Sixteen rounds of swaps on an antibody against a phage tail protein

The target is the phage tail termination protein from Rahnella (the sequence may be one domain of it): MTPSMHERFKQWITESGLIAGYKLQMYQWRQLTADKGTQRYAVIQPNGGTPVRNDLGSEFYILLMIVAGQNDVEQPALDAQAIINFTQANPFDDCLGYIENMDATPTPVFTEENRMVLRLQFRIVYGE
The starting binder is an antibody Fv, heavy chain then light: VH: EVQLQQSGPVLVKPGASVKISCKASGYSSTFSYIHWVRQSNGKSLEWIGRILIVLGSASYKHNFKDKASLTVDKSSSTAYMELHSLTSEDSAVYYCARSSSYYWGQGTTLTVSS VL: QAVVTQESALTTSPGETVTLTCRSSTGAVDDSHYPNWVQEKPDHLFTGLIAGTDIRAPGVPARFSGSLIGDKAALTITGAQTEDEAIYFCALEYKDTAVFGGGTKLTVL

Here is the predicted structure of the unmutated complex.
């Protein structure tokens, strides 16, 4: 069975090593019971797409949410920028296809507990 | 295909500095992280540090902060580790490894001898 | 400083299933530690097997799998083969640094 696009994105981002130190989650952010406020999260959300076509690939949209620890800003911001730069430098992957980041610089939002959240949007074109 | 090519073996005297290179070949893409690790004379692996090639930012294990300096040349996809104030205890085989540690260089033997 | 502990040696037989473990002195191991598994064969030949707990490197046989078991990271070889005789290192990441375990010598008899 062919893995879904969000499973392929999970493979791709994990192999990059750029989310080391982040708890990977699918679909929605859930704070772990053991998290005392310092845990970082990387959340992968499928965000739509188009069906497969003959001579054209399918489009898939992925939202990657970087959720920092409380009062934890500098390193997660650097990590988010590194992911953007990595995507720009490596726009083609044998498993994922073509990938591009849709935003140049994400606008941070903050939770009630003062966790920074950065949302990175990706467009993926896969033809098979 | 990804290959990491390291510079050749080095013999130096105590107190010297040395710069070891790690060049990606076989593709044009930029690596994410390059990790540096050493293995002394049949001992376990010691992680020295890593550098993020696209930003040039580096992190070091505490005991190597004054020993090692990591840099990159983005245009040639080459990472460098400079080792300072060498002693005989720094004699080891030094490895670079690509992100996730999937791909390893062939190693660079450093011998520090008075 | 974190200490990463592995079994020093394990012995198995061809066709058997063996599990190697990787423990952290700081507490339970989870995905945020980004567990990596690396195989060392003679002449210092290092090959990465598993990253991010359970993601196999390209070309690594399916008999190698990674997981979290209890408070530890684990590497399981299902149906060990004689060529799997090697030293296996795990590495755990702690924010921006990493620590290797002492390695497990796997003997396949």
């Amino acid at each position: 069975m062919t893995p879904s696009m969000h499973e392929r994105f999970k493979q791709w981002i994990t192999e990059s090593g750029l989310i080391a130190g982040y708890k990977l989650q699918m679909y929605q952010w859930r704070q772990l019971t053991a998290d005392k406020g310092t845990q970082r999260y990387a959340v992968i959300q499928p965000n739509g797409g188009t069906p497969v076509r003959n001579d054209l690939g399918s489009e898939f949209y992925i939202l990657l949410m970087i959720v920092a620890g409380q009062n934890d800003v500098e390193q997660p911001a650097l990590d988010a920028q590194a992911i953007i730069n990595f995507t720009q430098a490596n726009p083609f992957d044998d498993c994922l296809g073509y990938i591009e980041n849709m935003d140049a610089t994400p606008t941070p939002v903050f939770t009630e507990e003062n966790r920074m959240v950065l949302r990175l949007q990706f467009r993926i074109v896969y033809g098979e | 295909e990804v290959q990491l090519q390291q510079s050749g073996p080095v013999l130096v005297k105590p107190g010297a500095s040395v710069k070891i290179s790690c060049k990606a070949s076989g593709y044009s893409s930029t690596f994410s992280y390059i990790h540096w690790v050493r293995q002394s004379n049949g001992k376990s692996l010691e992680w020295i540090g890593r550098i993020l090639i696209v930003l040039g930012s580096a992190s070091y294990k505490h005991n190597f902060k004054d020993k090692a300096s990591l840099t990159v040349d983005k245009s040639s996809s080459t990472a460098y580790m400079e080792l300072h104030s060498l002693t005989s205890e720094d004699s080891a085989v030094y490895y670079c490894a690509r992100s996730s540690s999937y791909y390893w260089g062939q190693g660079t033997t450093l011998t520090v001898s008075s | 400083q974190a200490v990463v502990t592995q079994e020093s040696a394990l012995t198995t037989s061809p066709g058997e299933t063996v599990t190697l473990t990787c423990r952290s002195s700081t507490g339970a191991v989870d995905d945020s530690h980004y567990p990596n598994w690396v195989q060392e064969k003679p002449d210092h030949l290092f090959t990465g097997l598993i990253a991010g707990t359970d993601i196999r490197a390209p070309g690594v046989p399916a008999r190698f799998s990674g997981s979290l078991i209890g408070d530890k990271a684990a590497l399981t070889i299902t149906g060990a083969q004689t060529e799997d005789e090697a030293i296996y290192f795990c590495a755990l990441e702690y924010k921006d640094t990493a620590v290797f375990g002492g390695g497990t010598k796997l003997t396949v008899l």

Every structure and every binding effect described here was computed, not measured at the bench.

The first candidate carried two heavy-chain swaps, S32N in CDR-H1 and S100L in CDR-H3 (residues are counted straight along each chain). The starting design, our first reference, had no reliably predicted pose, so what either serine touched was unknown. The S32N and S100L candidate's predicted binding to the target underperformed the reference, which stayed as it was. No trustworthy pose emerged here either, so the contacts offer no explanation.

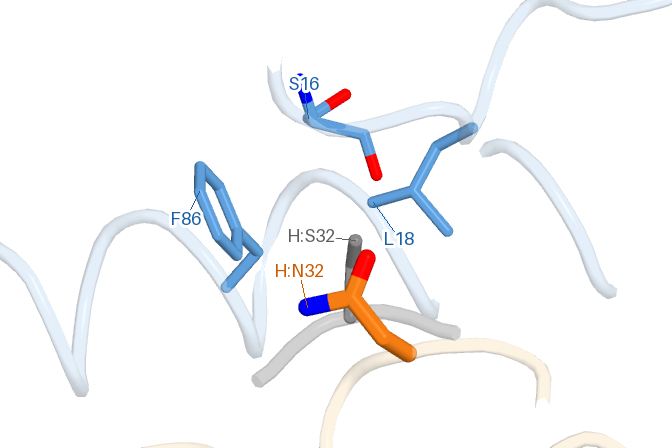
Heavy S32N near target S16, L18 and F86, with the old side chain in gray, the new one in orange and the target's residues in blue. Dashes in these pictures mark polar contacts in a single prediction; the description keeps to bonds found in a majority of the models.

Next came a single swap, heavy L52F in CDR-H2, trading a branched aliphatic side chain for a larger aromatic one. The contacts of L52 were still unknown. If L52F were made, binding of this binder to the target would probably be compromised, so the swap was dropped. F52 had no dependable contacts to read, and the cause stays open.

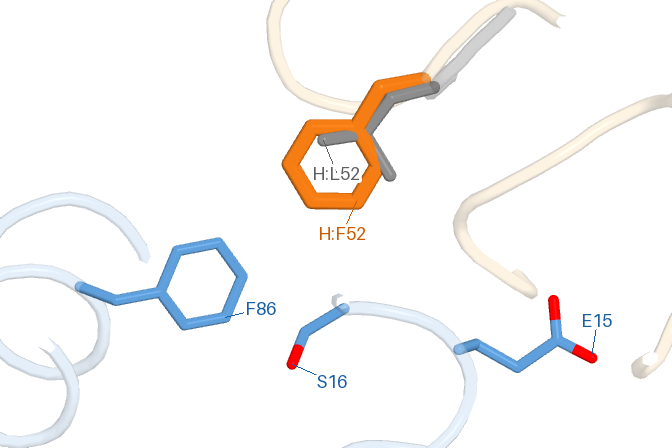
Heavy L52F near target E15, S16 and F86, with the old binder laid onto the new pose.

Heavy L52F then returned in a trio with heavy S32G in CDR-H1 and light D96Y in CDR-L3. The last of these replaced an acid with a neutral aromatic residue. None of the three original residues had a contact that could be trusted. With all three swaps tried, binding to the target dropped, per the model, and the reference was unchanged. The pose remained uncertain, so the loss can't be pinned on any one swap.

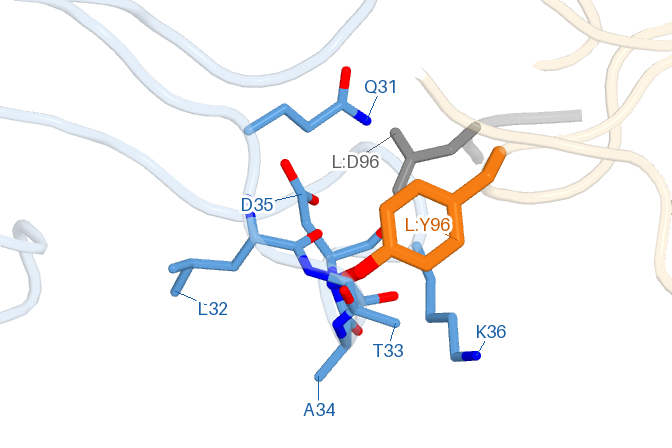
Light D96Y with target Q31, L32, T33, A34, D35 and K36, the old binder laid onto the new pose.

Heavy S100R put a long, positively charged side chain in CDR-H3 where a small polar one had been, again with no known contacts beforehand. With S100R, the binder was predicted to bind the target less tightly, and S100 stayed. The model settled on no clear placement for R100, so its chemistry can't be judged from contacts.

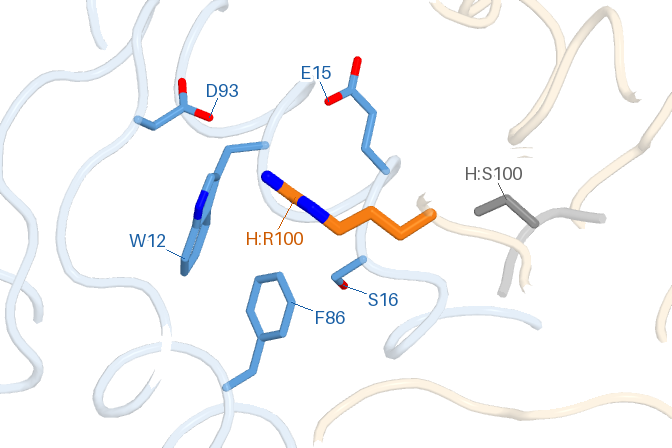
Heavy S100R near target W12, E15, S16, F86 and D93, with the old binder laid onto the new pose.

Consider three swaps together: heavy S57N in CDR-H2, light I55Y in CDR-L2 and light K95R in CDR-L3. The starting contacts were as obscure as before. Relative to the reference, the predicted affinity of this binder for the target was raised by a large margin, and the candidate became the new reference. Now the contacts could be read. Heavy N57 packed against target L78, and light Y55 lay against Q11, T14 and E15. Light R95 formed a salt bridge with D72, despite sitting near the like-charged R40. The new contacts plausibly helped, but the trio was never split, so no single swap earns the credit.

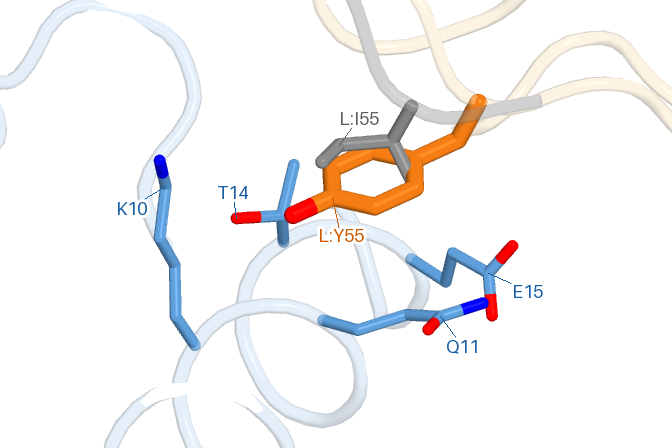
Light I55Y beside target K10, Q11, T14 and E15.

The next candidate combined heavy Y27A in CDR-H1, heavy S99N in CDR-H3 and light D30L in CDR-L1. In the reference, Y27 only grazed target A89, the S99 side chain hydrogen-bonded to the backbone of G17, and light D30 made a salt bridge with K23. Carrying these swaps, the binder formed a predicted interaction far weaker than that of the reference, and none was kept. The confident pose disappeared. Leucine has no charge to offer K23, which may be part of the reason, though the three effects can't be separated.

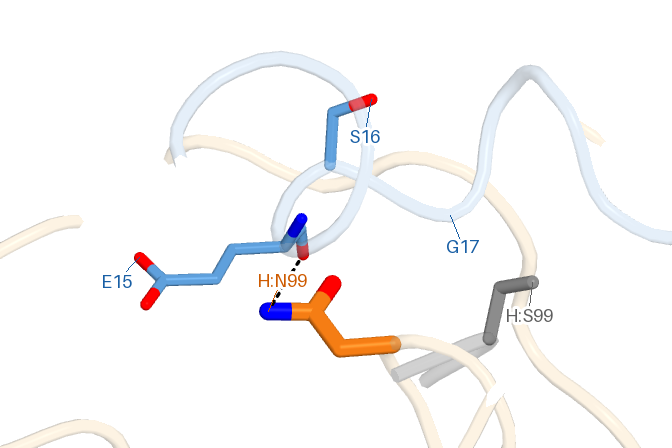
Heavy S99N beside target E15, S16 and G17.

Heavy L55D in CDR-H2 was then joined by light Y34H in CDR-L1 and light R56T in CDR-L2. L55 had packed on target Q81 and A82. Light Y34 had touched T14, G17 and A20 and bonded to the backbone of T14, while R56 made only slight contact with E15. The predicted binding of this candidate underperformed the reference, and all three swaps were discarded. D55 found no lasting contact, H34 moved to I19 and A20, and T56 still just brushed E15. A charged aspartate is probably a poor stand-in for leucine beside A82, but the other swaps may share the blame.

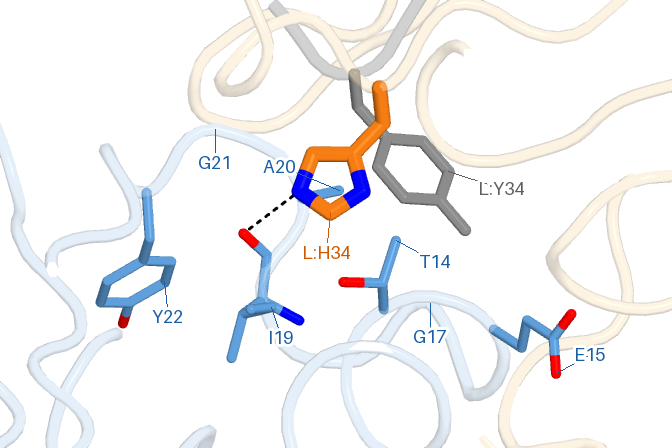
Light Y34H with target T14, E15, G17, I19, A20, G21 and Y22.

Heavy V54D was tested alone in CDR-H2, where V54 packed on target N85. If V54D were made, binding of this binder to the target would probably be improved, and D54 was carried forward. It hydrogen-bonded to N85, heavy S28 gained a hydrogen bond to N90, and heavy L52 gave up its packing on A82. The likely reason is polarity: aspartate can bond with asparagine's side chain, and valine can't.

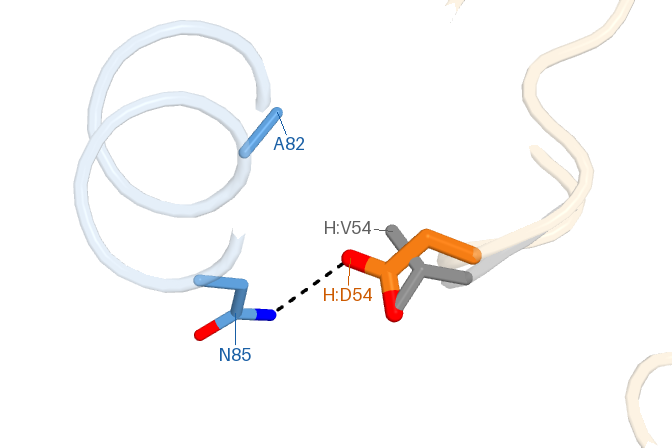
Heavy V54D beside target A82 and N85.

Heavy L52F came back, this time with light S32A in CDR-L1. L52 now had only faint contact with target L18 and A82. Light S32 packed on K23 and shared a backbone-to-backbone hydrogen bond with G21. With both tried, binding to the target dropped sharply, per the model, and the reference held. The confident pose was lost. Alanine could in principle keep a backbone bond, so the lost contacts don't settle which swap did the harm.

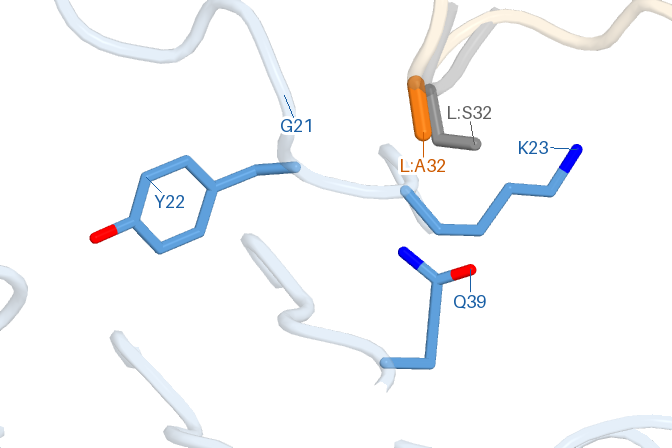
Light S32A beside target G21, Y22, K23 and Q39.

Another trio followed: heavy F31V in CDR-H1, heavy D54E in CDR-H2 and light D96G in CDR-L3. F31 packed on target N85, F86 and A89, and D54 bonded to N85. Light D96 made a salt bridge with R40 and packed on Q75, although it sat near the like-charged D79. With these swaps, the binder was predicted to bind the target far less tightly, and they were rejected. V31 touched the same three residues, E54 hardly met N85, and G96 had no steady contact. Light D30 and D31 also lost their salt bridges with K23. Glycine has no side chain with which to pair with R40, a plausible but unisolated cause.

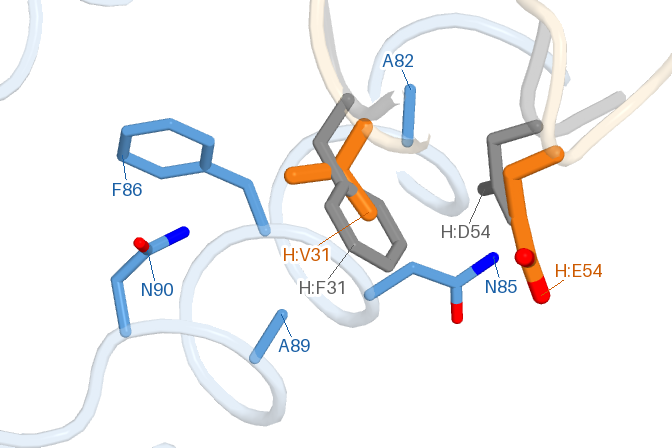
Heavy F31V and D54E beside target A82, N85, F86, A89 and N90.

Consider light S32F by itself. It placed a large aromatic ring in CDR-L1 where S32 had packed on target K23 and paired with G21, backbone to backbone. Relative to the reference, the predicted affinity of this binder for the target was lowered by a wide margin, and S32 remained. No confident pose survived. Phenylalanine is much bulkier than serine, so crowding is a reasonable guess.

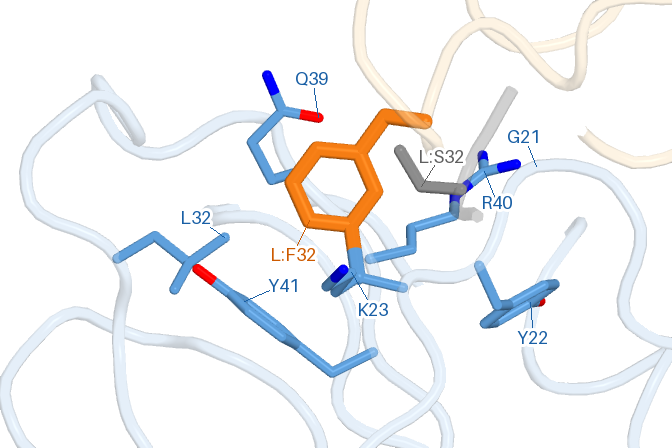
Light S32F with target G21, Y22, K23, L32, Q39, R40 and Y41.

Three heavy-chain side chains were trimmed next: Y33A in CDR-H1, with L52V and L55V in CDR-H2. Y33 packed on target L18 and hydrogen-bonded to Q75 and D79, L52 had marginal contacts, and L55 covered L78, Q81 and A82. Carrying these swaps, the binder formed a predicted interaction weaker than that of the reference, so all three were set aside. A33 made no steady contact, V52 merely skimmed A82, and V55 kept only A82. Heavy S32 picked up contacts with S16 and L18, evidently without making up the difference. Alanine lacks tyrosine's ring and hydroxyl, which probably contributed.

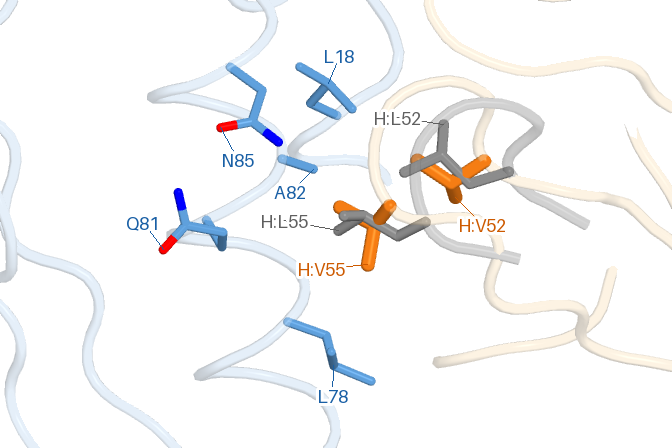
Heavy L55V and L52V beside target L18, L78, Q81, A82 and N85.

Heavy F31Y in CDR-H1 was paired with heavy D54Q in CDR-H2 and light S32G in CDR-L1. Their starting contacts were those already described: F31 on target N85, F86 and A89, D54 with N85, and light S32 with G21 and K23. The predicted binding of this candidate underperformed the reference by a large margin, and nothing was kept. Y31 held the same three residues and Q54 still bonded to N85, but G32 was left with weak contacts. Elsewhere, heavy Y102 lost its bond to E15 and light D30 its salt bridge with K23. Glycine's extra flexibility may have loosened the light-chain loop, though the trio leaves that unproven.

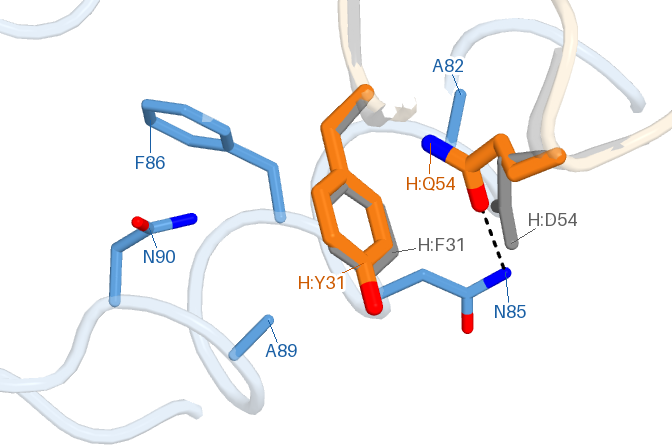
Heavy F31Y and D54Q beside target A82, N85, F86, A89 and N90.

Heavy D54A and N57S, both in CDR-H2, were combined with light Y55V in CDR-L2. D54 bonded to target N85, N57 packed on L78, and light Y55 covered Q11, T14 and E15. If these swaps were made, binding of this binder to the target would probably be badly compromised, and the reference kept its original residues. A54 and S57 had only slight contact with their old partners, and V55 no longer reached E15. All three replacements are smaller, which fits the thinner contacts, but their shares of the loss are unknown.

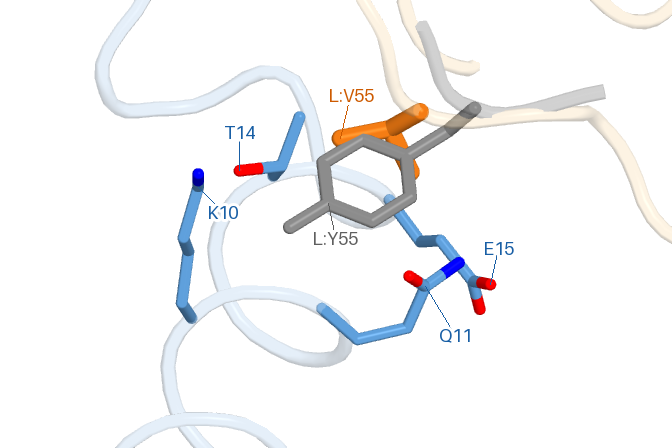
Light Y55V beside target K10, Q11, T14 and E15.

Heavy F31Y returned, now with light E93I in CDR-L3. F31 still packed on target N85, F86 and A89, while light E93 packed on A20. With this pair tried, binding to the target rose, per the model, and both swaps joined the reference. Y31 and I93 touched the same residues as their predecessors, and heavy Y27 gained a hydrogen bond to N90. Isoleucine may suit A20 better than a charged glutamate does, but the contacts changed little and the pair was not separated.

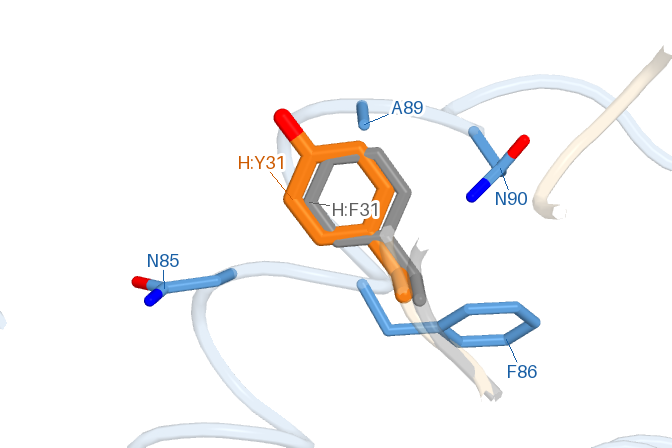
Heavy F31Y beside target N85, F86, A89 and N90.

The last candidate carried heavy S28K in CDR-H1 and light Y55S in CDR-L2. S28 lightly touched target F86 and N90, and light Y55 covered Q11, T14 and E15. With both swaps, the binder was predicted to bind the target less tightly, and neither was adopted. K28 packed on F86 and N90, but S55 scarcely met T14, while heavy Y27 lost its contacts with N90 and heavy Y102 its bond to E15. Serine is too small to replace tyrosine's broad surface, a likely factor that this pairing can't isolate.

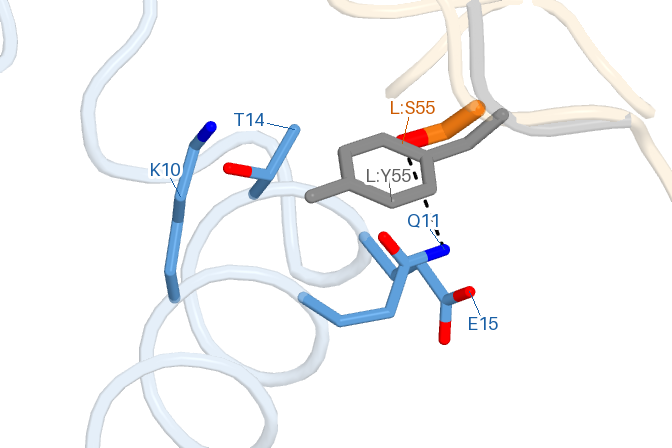
Light Y55S beside target K10, Q11, T14 and E15.

The best design overall was therefore the candidate with heavy F31Y and light E93I, built on the earlier heavy S57N and V54D and light I55Y and K95R. Its predicted binding was far better than the start's.

Final design, heavy chain then light: VH: EVQLQQSGPVLVKPGASVKISCKASGYSSTYSYIHWVRQSNGKSLEWIGRILIDLGNASYKHNFKDKASLTVDKSSSTAYMELHSLTSEDSAVYYCARSSSYYWGQGTTLTVSS VL: QAVVTQESALTTSPGETVTLTCRSSTGAVDDSHYPNWVQEKPDHLFTGLIAGTDYRAPGVPARFSGSLIGDKAALTITGAQTEDEAIYFCALIYRDTAVFGGGTKLTVL

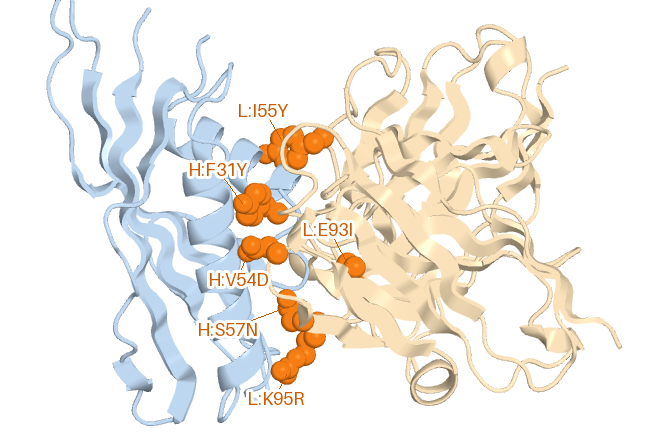
The whole final complex, with the target in pale blue, the binder in pale orange and the side chains that differ from the start as orange spheres.

What does this target want from a binder? On the heavy chain, the predictions favor aromatic residues at 31, against N85, F86 and A89, and at 33, where tyrosine meets L18, Q75 and D79. Aspartate at 54 has the clearest support, since V54D improved the prediction alone. Glutamate, glutamine and alanine there appeared only in losing combinations. Leucine looks best at 55, over L78, Q81 and A82, and asparagine at 57 is a reasonable choice beside L78.

On the light chain, the predictions favor acids at 30 and 31 to meet K23, and an acid at 96 to meet R40. They also favor arginine at 95 to reach D72, and tyrosines at 34 and 55 to cover the stretch around T14. Isoleucine at 93 came in with a winning pair, so its own value is less certain.

As for what to avoid, keep light S32: phenylalanine failed there alone, and alanine and glycine failed in company. Leave heavy L52 and S100 in place too, since L52F and S100R each lost alone, though without a pose to explain why. Be wary of removing the charges that face K23 and R40, or of shrinking light Y55. Those losses came in mixed candidates, so treat them as strong hints, not settled rules.